How does an antibody grip a surface that is both charged and greasy? This site on a DUF6881 domain-containing protein from Micrococcales mixes aspartates and glutamates, which are costly to bury without polar partners, with aromatic and aliphatic side chains that prefer to escape water.

Target: MISYLKVVWHHEFDDEPVFLFSEIEDGWEIRKVEKFRDGRSQYAGPEGSTGDTMLSETPMPSPAEIAEDPQFTLETIDTEDFDLEWRGAGGG

Starting antibody Fv: VH: EVQLVESGGGLVQPGGSLRLSCAASGFTISNFRIHWVRQAPGKGLEWVAYIRPNRGSTYYADSVKGRFTISADTSKNTAYLQMNSLRAEDTAVYYCARAFRNGLIPLPVLHYWGQGTLVTVSS VL: DIQMTQSPSSLSASVGDRVTITCRASQSILNKLAWYQQKPGKAPKLLIYSADTLQSGVPSRFSGSRSGTDFTLTISSLQPEDFATYYCQQHYNYRSLTFGQGTKVEIK

Backbone model:
């Protein structure tokens, strides 16, 4: 099962992403886009990565777990939404 | 395999300085948050500092702020802890550790640890 | 900073006993709590994170639970190799980690 998430991370730091986009297969992240406050995007996937963005080393938290944390706003997105961000980050 | 090896510990007088090294192998430190955690003899664990090497972001415990500086040399795959104005209460085994790389949020859960290096601050 | 208060400071138990160790946070930390085991002369070993997620390779006799700001590490049937000191650590504030004081478990 492949699913897609968009997470808004509410913080005031310049060194952490403010949007996180994940493609998740069977609980594991297989592609990721991180978007920063200055508008830059970084990605990680099977063919490479940019910056210090890396795929998760642990199973992704469930949507319910994410939604309970006030730091985050969670949104389920579709493949087209994810691929737009993926291409915009330089993932191809 | 992931390994972290600390070095640079030793005996130093109060007010002195030491620089600890944390040499990493099996992973690229620029992709991870590297932490220092210390443990005074017979006491519990105390977090000291961390660095995000790719960005140079650093954070410190209040007990060491202004005296200790964490840094990294990504070309040598090594993190450092510069300890100045040392006090007797800084006597401890100093561990470096690597947190999980979490794809959603920072997860400062310390899975990989070095063996530690002893710093003794004594007259 | 977020203070983590462990209890008890130490305990003695027999092989086969059920052992519980508690850790209380000074504020809400959601489920963001880890447990470590440390044996003399060794670095700490991660047992549990996110309150109840068992790290790979850790025996199933270890478990974690949460009730509000109270967290519990349970060893369902104490084994001789479980002699160690146990620490909790909040991982809610990733910019300022804090540990509990530790709980020493001695085998009778």
């Amino acid at each position: 099962m492949i699913s897609y998430l968009k997470v808004v991370w509410h913080h005031e730091f310049d060194d952490e992403p403010v949007f996180l986009f994940s493609e998740i297969e069977d609980g594991w992240e297989i592609r990721k886009v991180e978007k920063f406050r200055d508008g830059r995007s970084q990605y990680a996937g099977p063919e490479g990565s940019t910056g210090d963005t890396m795929l998760s080393e642990t199973p992704m938290p469930s949507p319910a777990e994410i939604a309970e944390d006030p730091q985050f706003t969670l949104e389920t997105i579709d493949t087209e939404d994810f691929d737009l961000e993926w291409r915009g980050a330089g993932g191809g | 395999e992931v390994q972290l090896v600390e070095s640079g510990g030793g005996l130093v007088q109060p007010g002195g300085s030491l620089r600890l090294s944390c040499a990493a192998s099996g992973f690229t430190i620029s992709n991870f948050r590297i932490h220092w955690v210390r443990q005074a003899p017979g006491k519990g664990l105390e977090w000291v500092a961390y660095i995000r090497p790719n960005r140079g972001s650093t954070y410190y415990a209040d007990s060491v702020k202004g005296r200790f500086t964490i840094s990294a040399d990504t070309s040598k795959n090594t993190a450092y802890l510069q300890m100045n104005s040392l006090r007797a209460e800084d006597t401890a085994v100093y561990y470096c550790a690597r947190a999980f790389r979490n794809g959603l949020i920072p997860l400062p859960v310390l899975h990989y640890w070095g063996q530690g290096t002893l710093v003794t601050v004594s007259s | 900073d977020i203070q983590m208060t462990q209890s008890p400071s130490s305990l003695s138990a027999s092989v086969g006993d059920r052992v519980t160790i508690t850790c209380r946070a000074s504020q809400s930390i959601l489920n963001k709590l880890a447990w470590y085991q440390q044996k003399p002369g060794k670095a700490p070993k991660l047992l549990i994170y996110s309150a109840d997620t068992l790290q790979s390779g850790v025996p199933s006799r270890f478990s974690g639970s949460r009730s509000g700001t109270d967290f519990t590490l349970t060893i369902s049937s104490l084994q001789p190799e479980d002699f160690a000191t146990y620490y909790c650590q909040q991982h809610y504030n990733y910019r300022s980690l804090t540990f509990g004081q530790g709980t020493k478990v001695e085998i009778k």

Residues are numbered sequentially along each chain. All structures are computed, and each effect comes from comparing predicted interfaces rather than from measurement. Every mutant is judged against the parent sequence, the best design so far.

## Mutant 1

Heavy-chain R33K + P106A with light-chain N31W seems to hurt predicted binding. Heavy-chain Lys33 keeps the salt bridge to target Glu16, but alanine gives up proline's packing on target Trp9. The new tryptophan lies against target Glu65 and Glu68, while Glu65 loses a hydrogen bond and a salt bridge, perhaps a poor trade for a carboxylate.

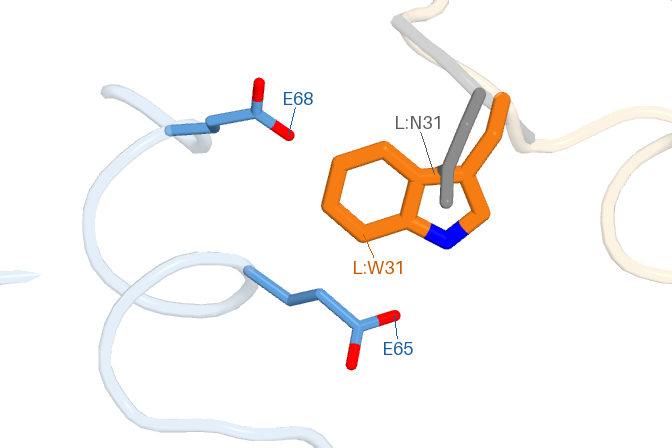
Light-chain N31W, with the old side chain gray, the new one orange, and target Glu65 and Glu68 blue. Here and below, any dashes link polar atoms that lie close in one sampled model; the text counts only contacts that most of the models share.

## Mutant 2

Introduced together, heavy-chain Y59L + P106I and light-chain L30V are about neutral for modelled binding, so the parent sequence stays. Heavy-chain position 106 again loses target Trp9, suggesting that this contact is dispensable. The tyrosine only grazed the target, and valine still reaches target Asp69, adding Glu68.

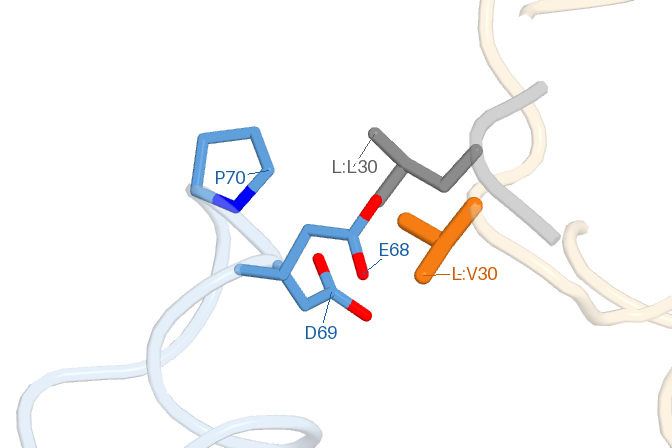
Light-chain L30V beside target Glu68, Asp69 and Pro70.

## Mutant 3

Were the binder to take on heavy-chain N54R + R98D and light-chain Y49W, predicted binding would hardly change. Heavy-chain position 98 loses its salt bridge to target Glu57, but heavy-chain Arg101 forms one, possibly compensating. The new arginine hydrogen-bonds to the backbone of target Gly51, and tryptophan covers target Thr58 as tyrosine did. None is kept.

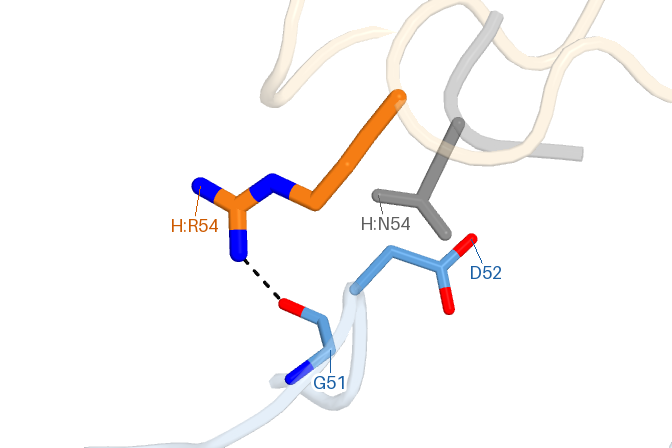
Heavy-chain N54R beside target Gly51 and Asp52.

## Mutant 4

Adding heavy-chain P106I and light-chain K32F + S50L is expected to make binding far weaker. No reliable bound arrangement emerges, so contacts cannot explain the drop. P106I was tolerated in mutant 2, which casts suspicion on the light-chain pair, where two polar side chains near target Glu65 turn hydrophobic.

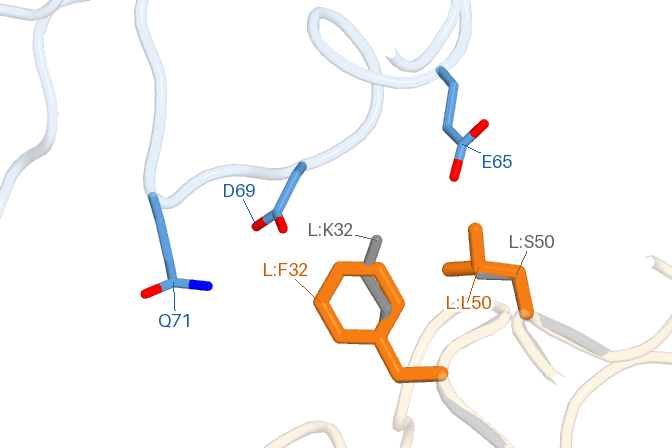
Light-chain K32F + S50L overlaid on the earlier design's pose, near target Glu65, Asp69 and Gln71.

## Mutant 5

With heavy-chain N102I and light-chain L30F + N93I, predicted binding goes up. Where leucine touched target Asp69, phenylalanine also reaches Pro70, and aromatic rings often sit well against proline. Neither isoleucine makes much contact, though the ring's contribution is not isolated. All three substitutions enter the parent sequence.

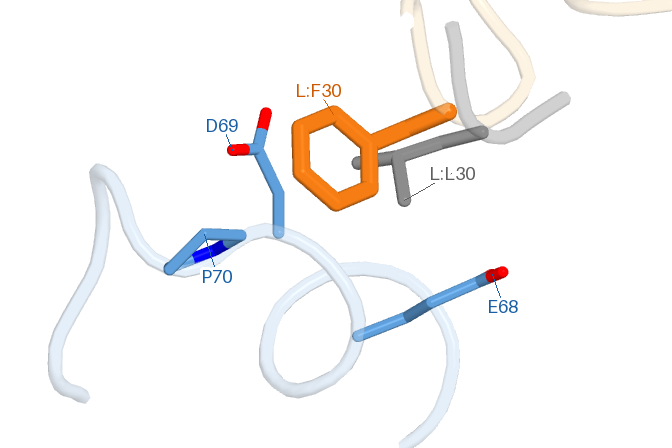
Light-chain L30F beside target Glu68, Asp69 and Pro70.

## Mutant 6

One would expect heavy-chain L104R with light-chain Y94T to bind more weakly than the parent sequence. Arginine abandons leucine's hydrophobic contacts with target Val7, Ile66 and Phe72. Threonine loses tyrosine's hold on target Trp9, Phe13 and Glu16. Either loss could account for the result.

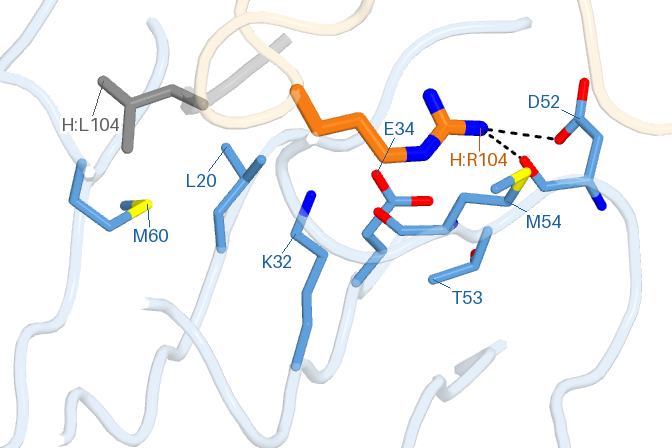
Heavy-chain L104R near target Leu20, Lys32 and Glu34.

## Mutant 7

Heavy-chain R101Y with light-chain H91Y seems to help computed binding. The arginine paired with target Glu34 but also sat close to the positive target Lys32. Tyrosine plausibly relieves that repulsion while preserving packing on target Met54 and the backbone bond to Glu57. Light-chain Tyr91 makes no lasting target contact. Both carry forward.

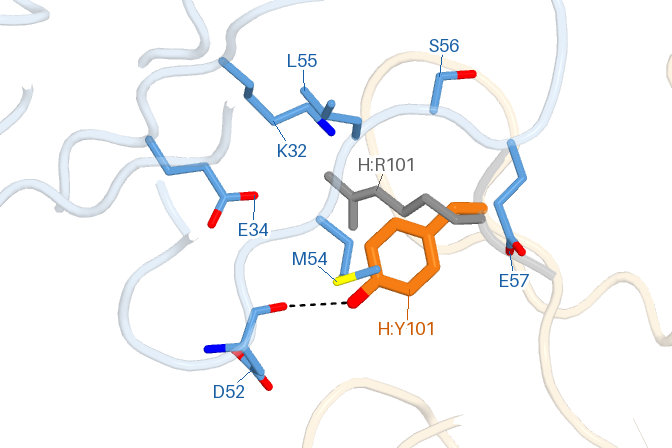
Heavy-chain R101Y among target Lys32, Glu34, Met54 and Glu57.

## Mutant 8

Introduced into this binder, heavy-chain N54G and light-chain Y94R are a predicted setback. Glycine gives up packing on target Asp52. Arginine gains a salt bridge to target Glu16 and keeps Trp9 but loses Phe13, so charge may be a poor substitute for the ring.

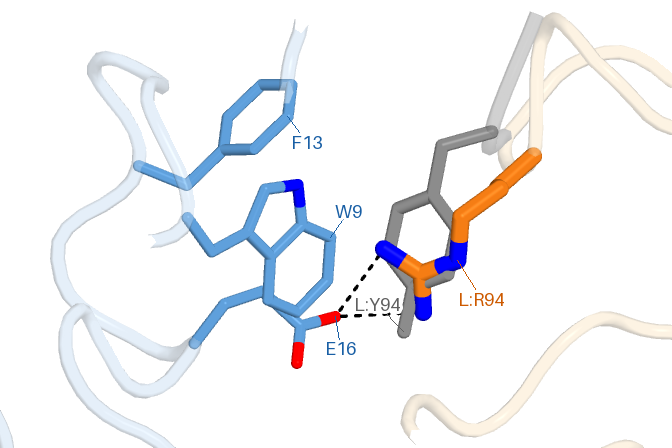
Light-chain Y94R beside target Trp9, Phe13 and Glu16.

## Mutant 9

Were the binder to take on heavy-chain N54G and light-chain F30D + Y94R, the result would be a large loss of predicted binding. Only F30D separates this from mutant 8, so it accounts for the extra damage. A ring resting on target Glu68 and Pro70 becomes a carboxylate, probably repelled by target Glu68 and Asp69.

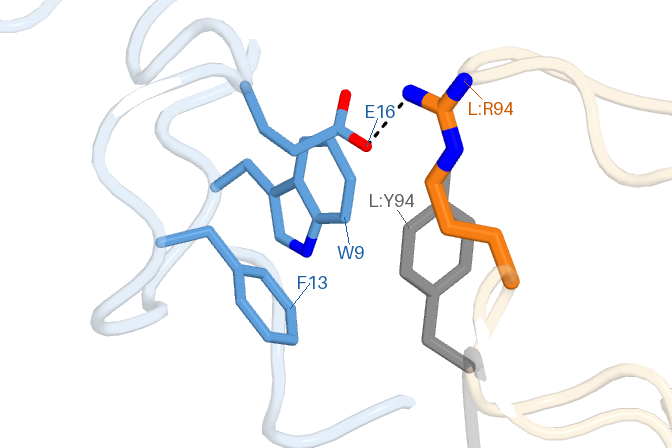
Light-chain Y94R with target Trp9, Phe13 and Glu16.

## Mutant 10

Adding heavy-chain I102Y and light-chain S50N + R95Y should make modelled binding much weaker. The first two substitutions each gain a hydrogen bond to target Glu65. However, light-chain Arg95's salt bridges to target Asp15 and Glu16 disappear, as does heavy-chain Arg52's to Asp15. Neutral hydrogen bonds may not replace charge pairing at this acidic loop.

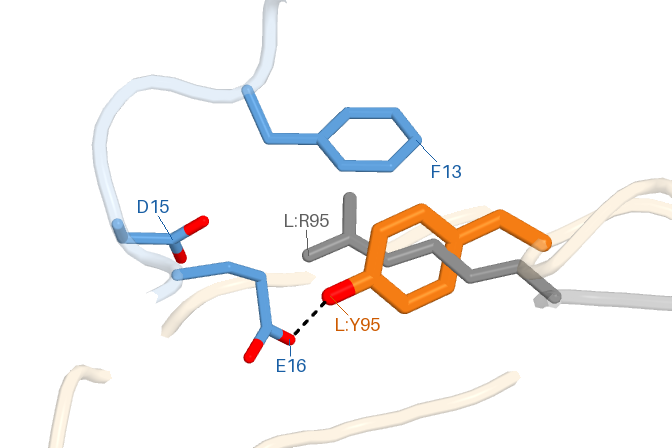
Light-chain R95Y beside target Phe13, Asp15 and Glu16.

## Mutant 11

With heavy-chain F100L and light-chain K32Y + L97V, computed binding rises. Tyrosine replaces lysine's salt bridge to target Asp69 with a hydrogen bond and packing. The new leucine retains target Glu57 and Thr58, while valine has no stable target contact. Heavy-chain Tyr101 now bonds to target Lys32 and heavy-chain Leu104 reaches target Met60, suggesting that their loop settles better. This becomes the parent sequence.

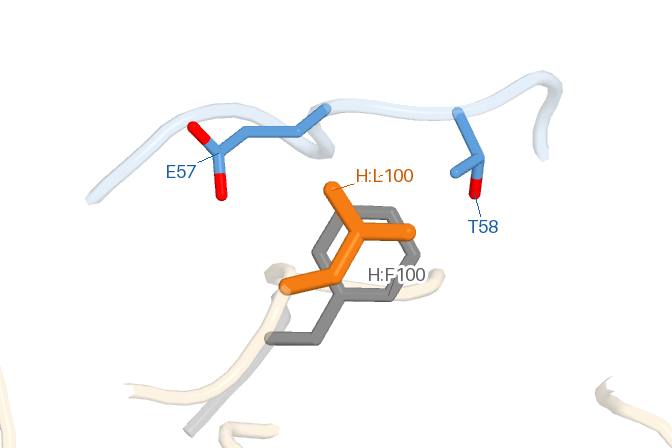
Heavy-chain F100L beside target Glu57 and Thr58.

## Mutant 12

One would expect heavy-chain N54G with light-chain I93N + Y94R to bind less tightly than the parent sequence. Arginine touches target Trp9 and bonds to Gln71, but leaves Phe13 and Glu16. Glycine only brushes target Asp52, and light-chain position 93 has no firm contact either way.

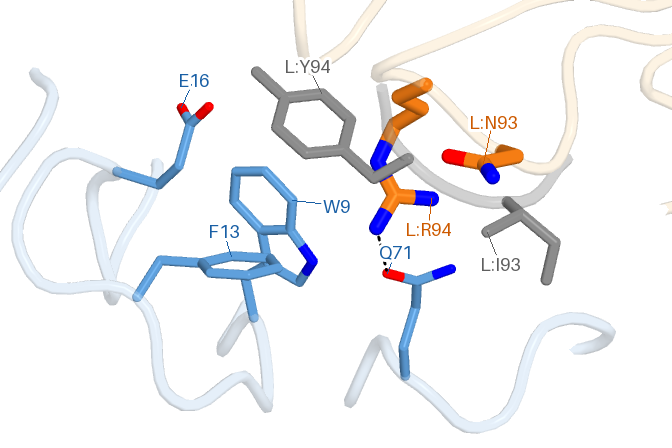
Light-chain I93N + Y94R with target Trp9, Phe13, Glu16 and Gln71.

## Mutant 13

Heavy-chain R52Y + L104Q seems to hurt predicted binding badly. Arginine formed salt bridges with target Asp15, Glu16 and Asp52, whereas tyrosine engages only Asp52. Polar glutamine keeps target Met60 and Ile66 but loses Val7 and Phe72. Charge pairing and hydrophobic burial probably both suffer.

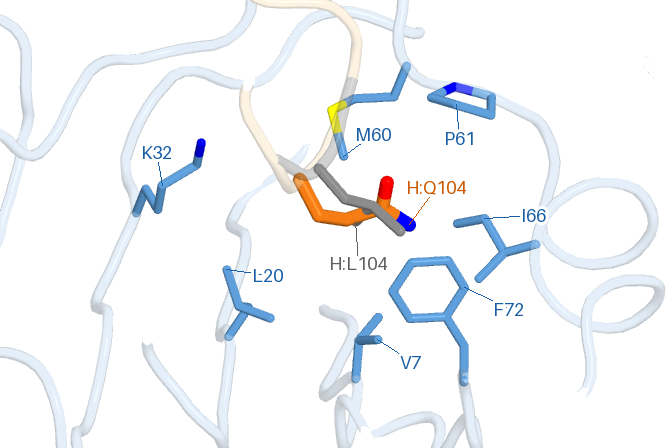
Heavy-chain L104Q among target Val7, Met60, Ile66 and Phe72.

## Mutant 14

Introduced together, light-chain Y92D + Y94R are a setback for modelled binding. Arginine now merely skims target Phe13, losing tyrosine's packing and hydrogen bond. Aspartate replaces a ring that lightly touched target Asp69, Pro70 and Gln71, and finds no partner. Y94R thus fares poorly even without heavy-chain N54G.

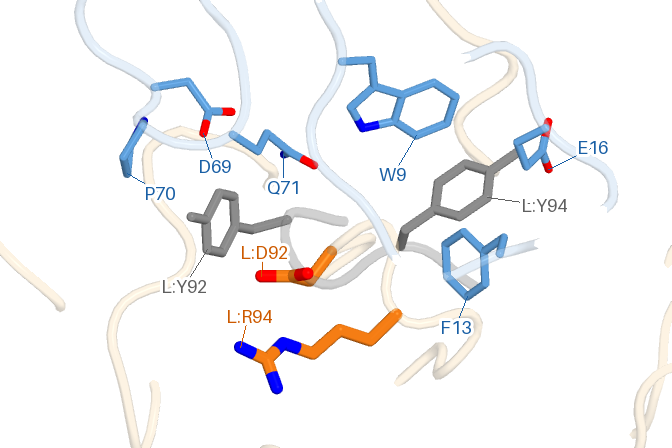
Light-chain Y92D + Y94R with target Trp9, Phe13, Glu16 and Asp69.

## Mutant 15

Were the binder to take on heavy-chain Y101H + I102D, predicted binding would fall sharply. Histidine keeps the backbone bond to target Glu57 but loses the bond to target Lys32. Aspartate bonds to target Thr58, yet brings negative charge to an acidic surface. Heavy-chain Leu100 also loses its packing, hinting at an unsettled loop.

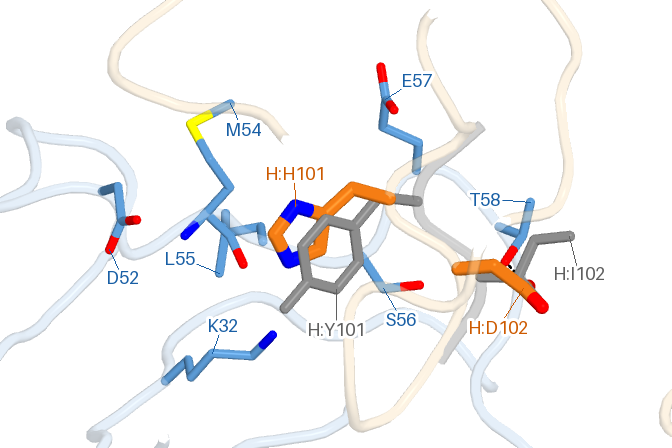
Heavy-chain Y101H + I102D near target Lys32, Met54, Glu57 and Thr58.

## Mutant 16

Adding heavy-chain R33Y + L100P and light-chain F30Y is expected to weaken binding greatly. Heavy-chain position 33 trades salt bridges with target Glu16 and Asp52 for a hydrogen bond, and heavy-chain Arg52 loses its bridges to target Asp15 and Glu16. That lost charge pairing is a likely cause, although proline also drops target Thr58 and light-chain Tyr30 drops target Asp69.

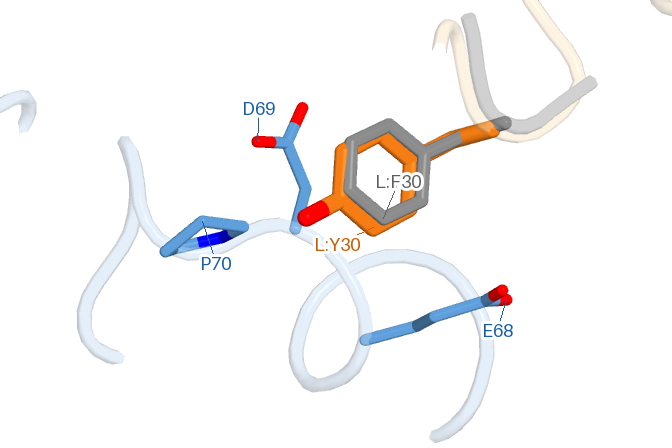
Light-chain F30Y beside target Glu68, Asp69 and Pro70.

## Mutant 17

With heavy-chain N54G and light-chain Y94R + R95P, predicted binding goes down. The new arginine takes over light-chain Arg95's contacts with target Phe13, Asp15 and Glu16. Tyrosine's packing on target Trp9 is lost, however, and glycine and proline make no lasting contact. Shifting the charge along apparently cannot match having both ring and charge.

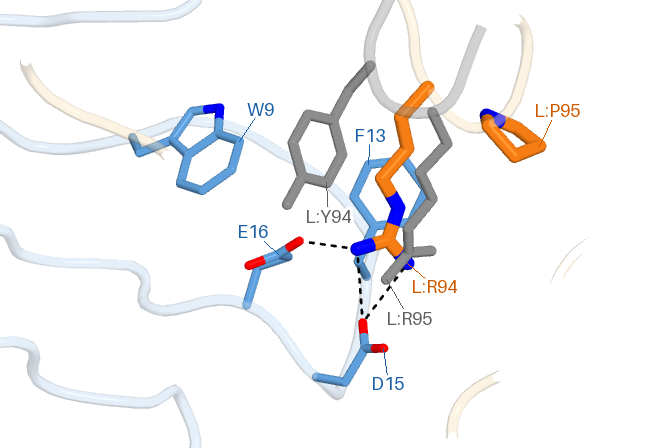
Light-chain Y94R + R95P beside target Trp9, Phe13, Asp15 and Glu16.

## Mutant 18

One would expect heavy-chain L100V + Y101F with light-chain Y32M to bind far more weakly than the parent sequence. Phenylalanine packs like tyrosine but lacks its hydroxyl, and the bond to target Lys32 vanishes. Methionine loses the bond to target Asp69, and valine no longer reaches target Thr58. Both hydroxyls may matter, though neither is tested alone.

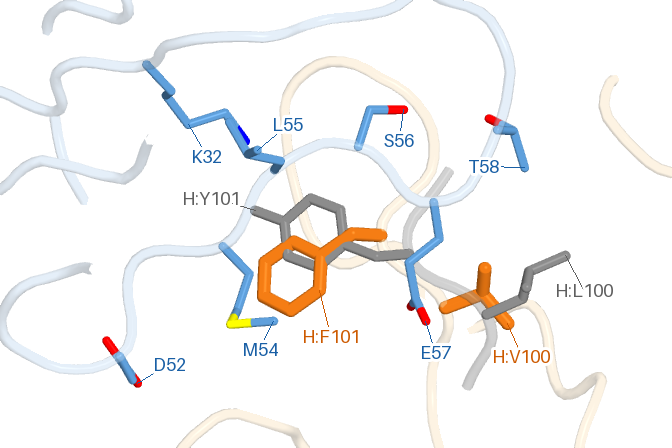
Heavy-chain L100V + Y101F near target Lys32, Met54, Glu57 and Thr58.

## What this target wants

The best design is mutant 11, predicted to bind far better than the start. It carries heavy-chain F100L + R101Y + N102I and light-chain L30F + K32Y + H91Y + N93I + L97V.

Final sequence: VH: EVQLVESGGGLVQPGGSLRLSCAASGFTISNFRIHWVRQAPGKGLEWVAYIRPNRGSTYYADSVKGRFTISADTSKNTAYLQMNSLRAEDTAVYYCARALYIGLIPLPVLHYWGQGTLVTVSS VL: DIQMTQSPSSLSASVGDRVTITCRASQSIFNYLAWYQQKPGKAPKLLIYSADTLQSGVPSRFSGSRSGTDFTLTISSLQPEDFATYYCQQYYIYRSVTFGQGTKVEIK

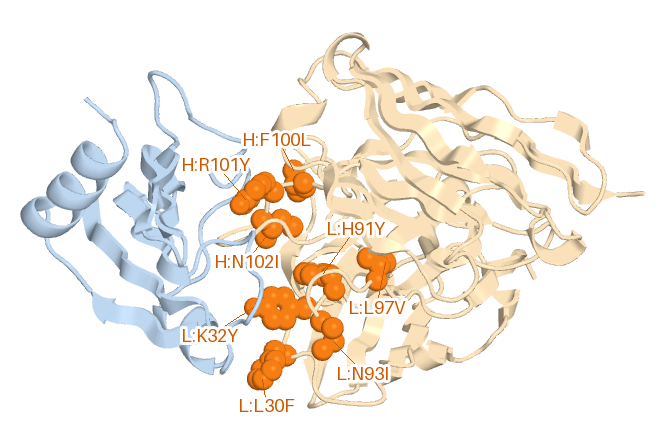
The final complex, with the target pale blue, the binder pale orange and changed side chains as orange spheres.

The predictions favor arginines at heavy-chain 33 and 52 and light-chain 95, facing the target's acidic cluster of Asp15, Glu16 and Asp52. They favor hydrophobic heavy-chain Leu104 against target Val7, Met60, Ile66 and Phe72, and light-chain Phe30 against target Pro70.

Where packing and hydrogen bonding are needed together, they favor tyrosine: heavy-chain 101 by target Lys32 and Met54, light-chain 32 at target Asp69, and light-chain 94 across target Trp9, Phe13 and Glu16.

Because substitutions came in groups, most of these preferences are inferences. With that caveat, the predictions argue against acids at light-chain 30 or heavy-chain 102, polar side chains at heavy-chain 104, and arginine in place of light-chain Tyr94, however inviting the nearby carboxylates look.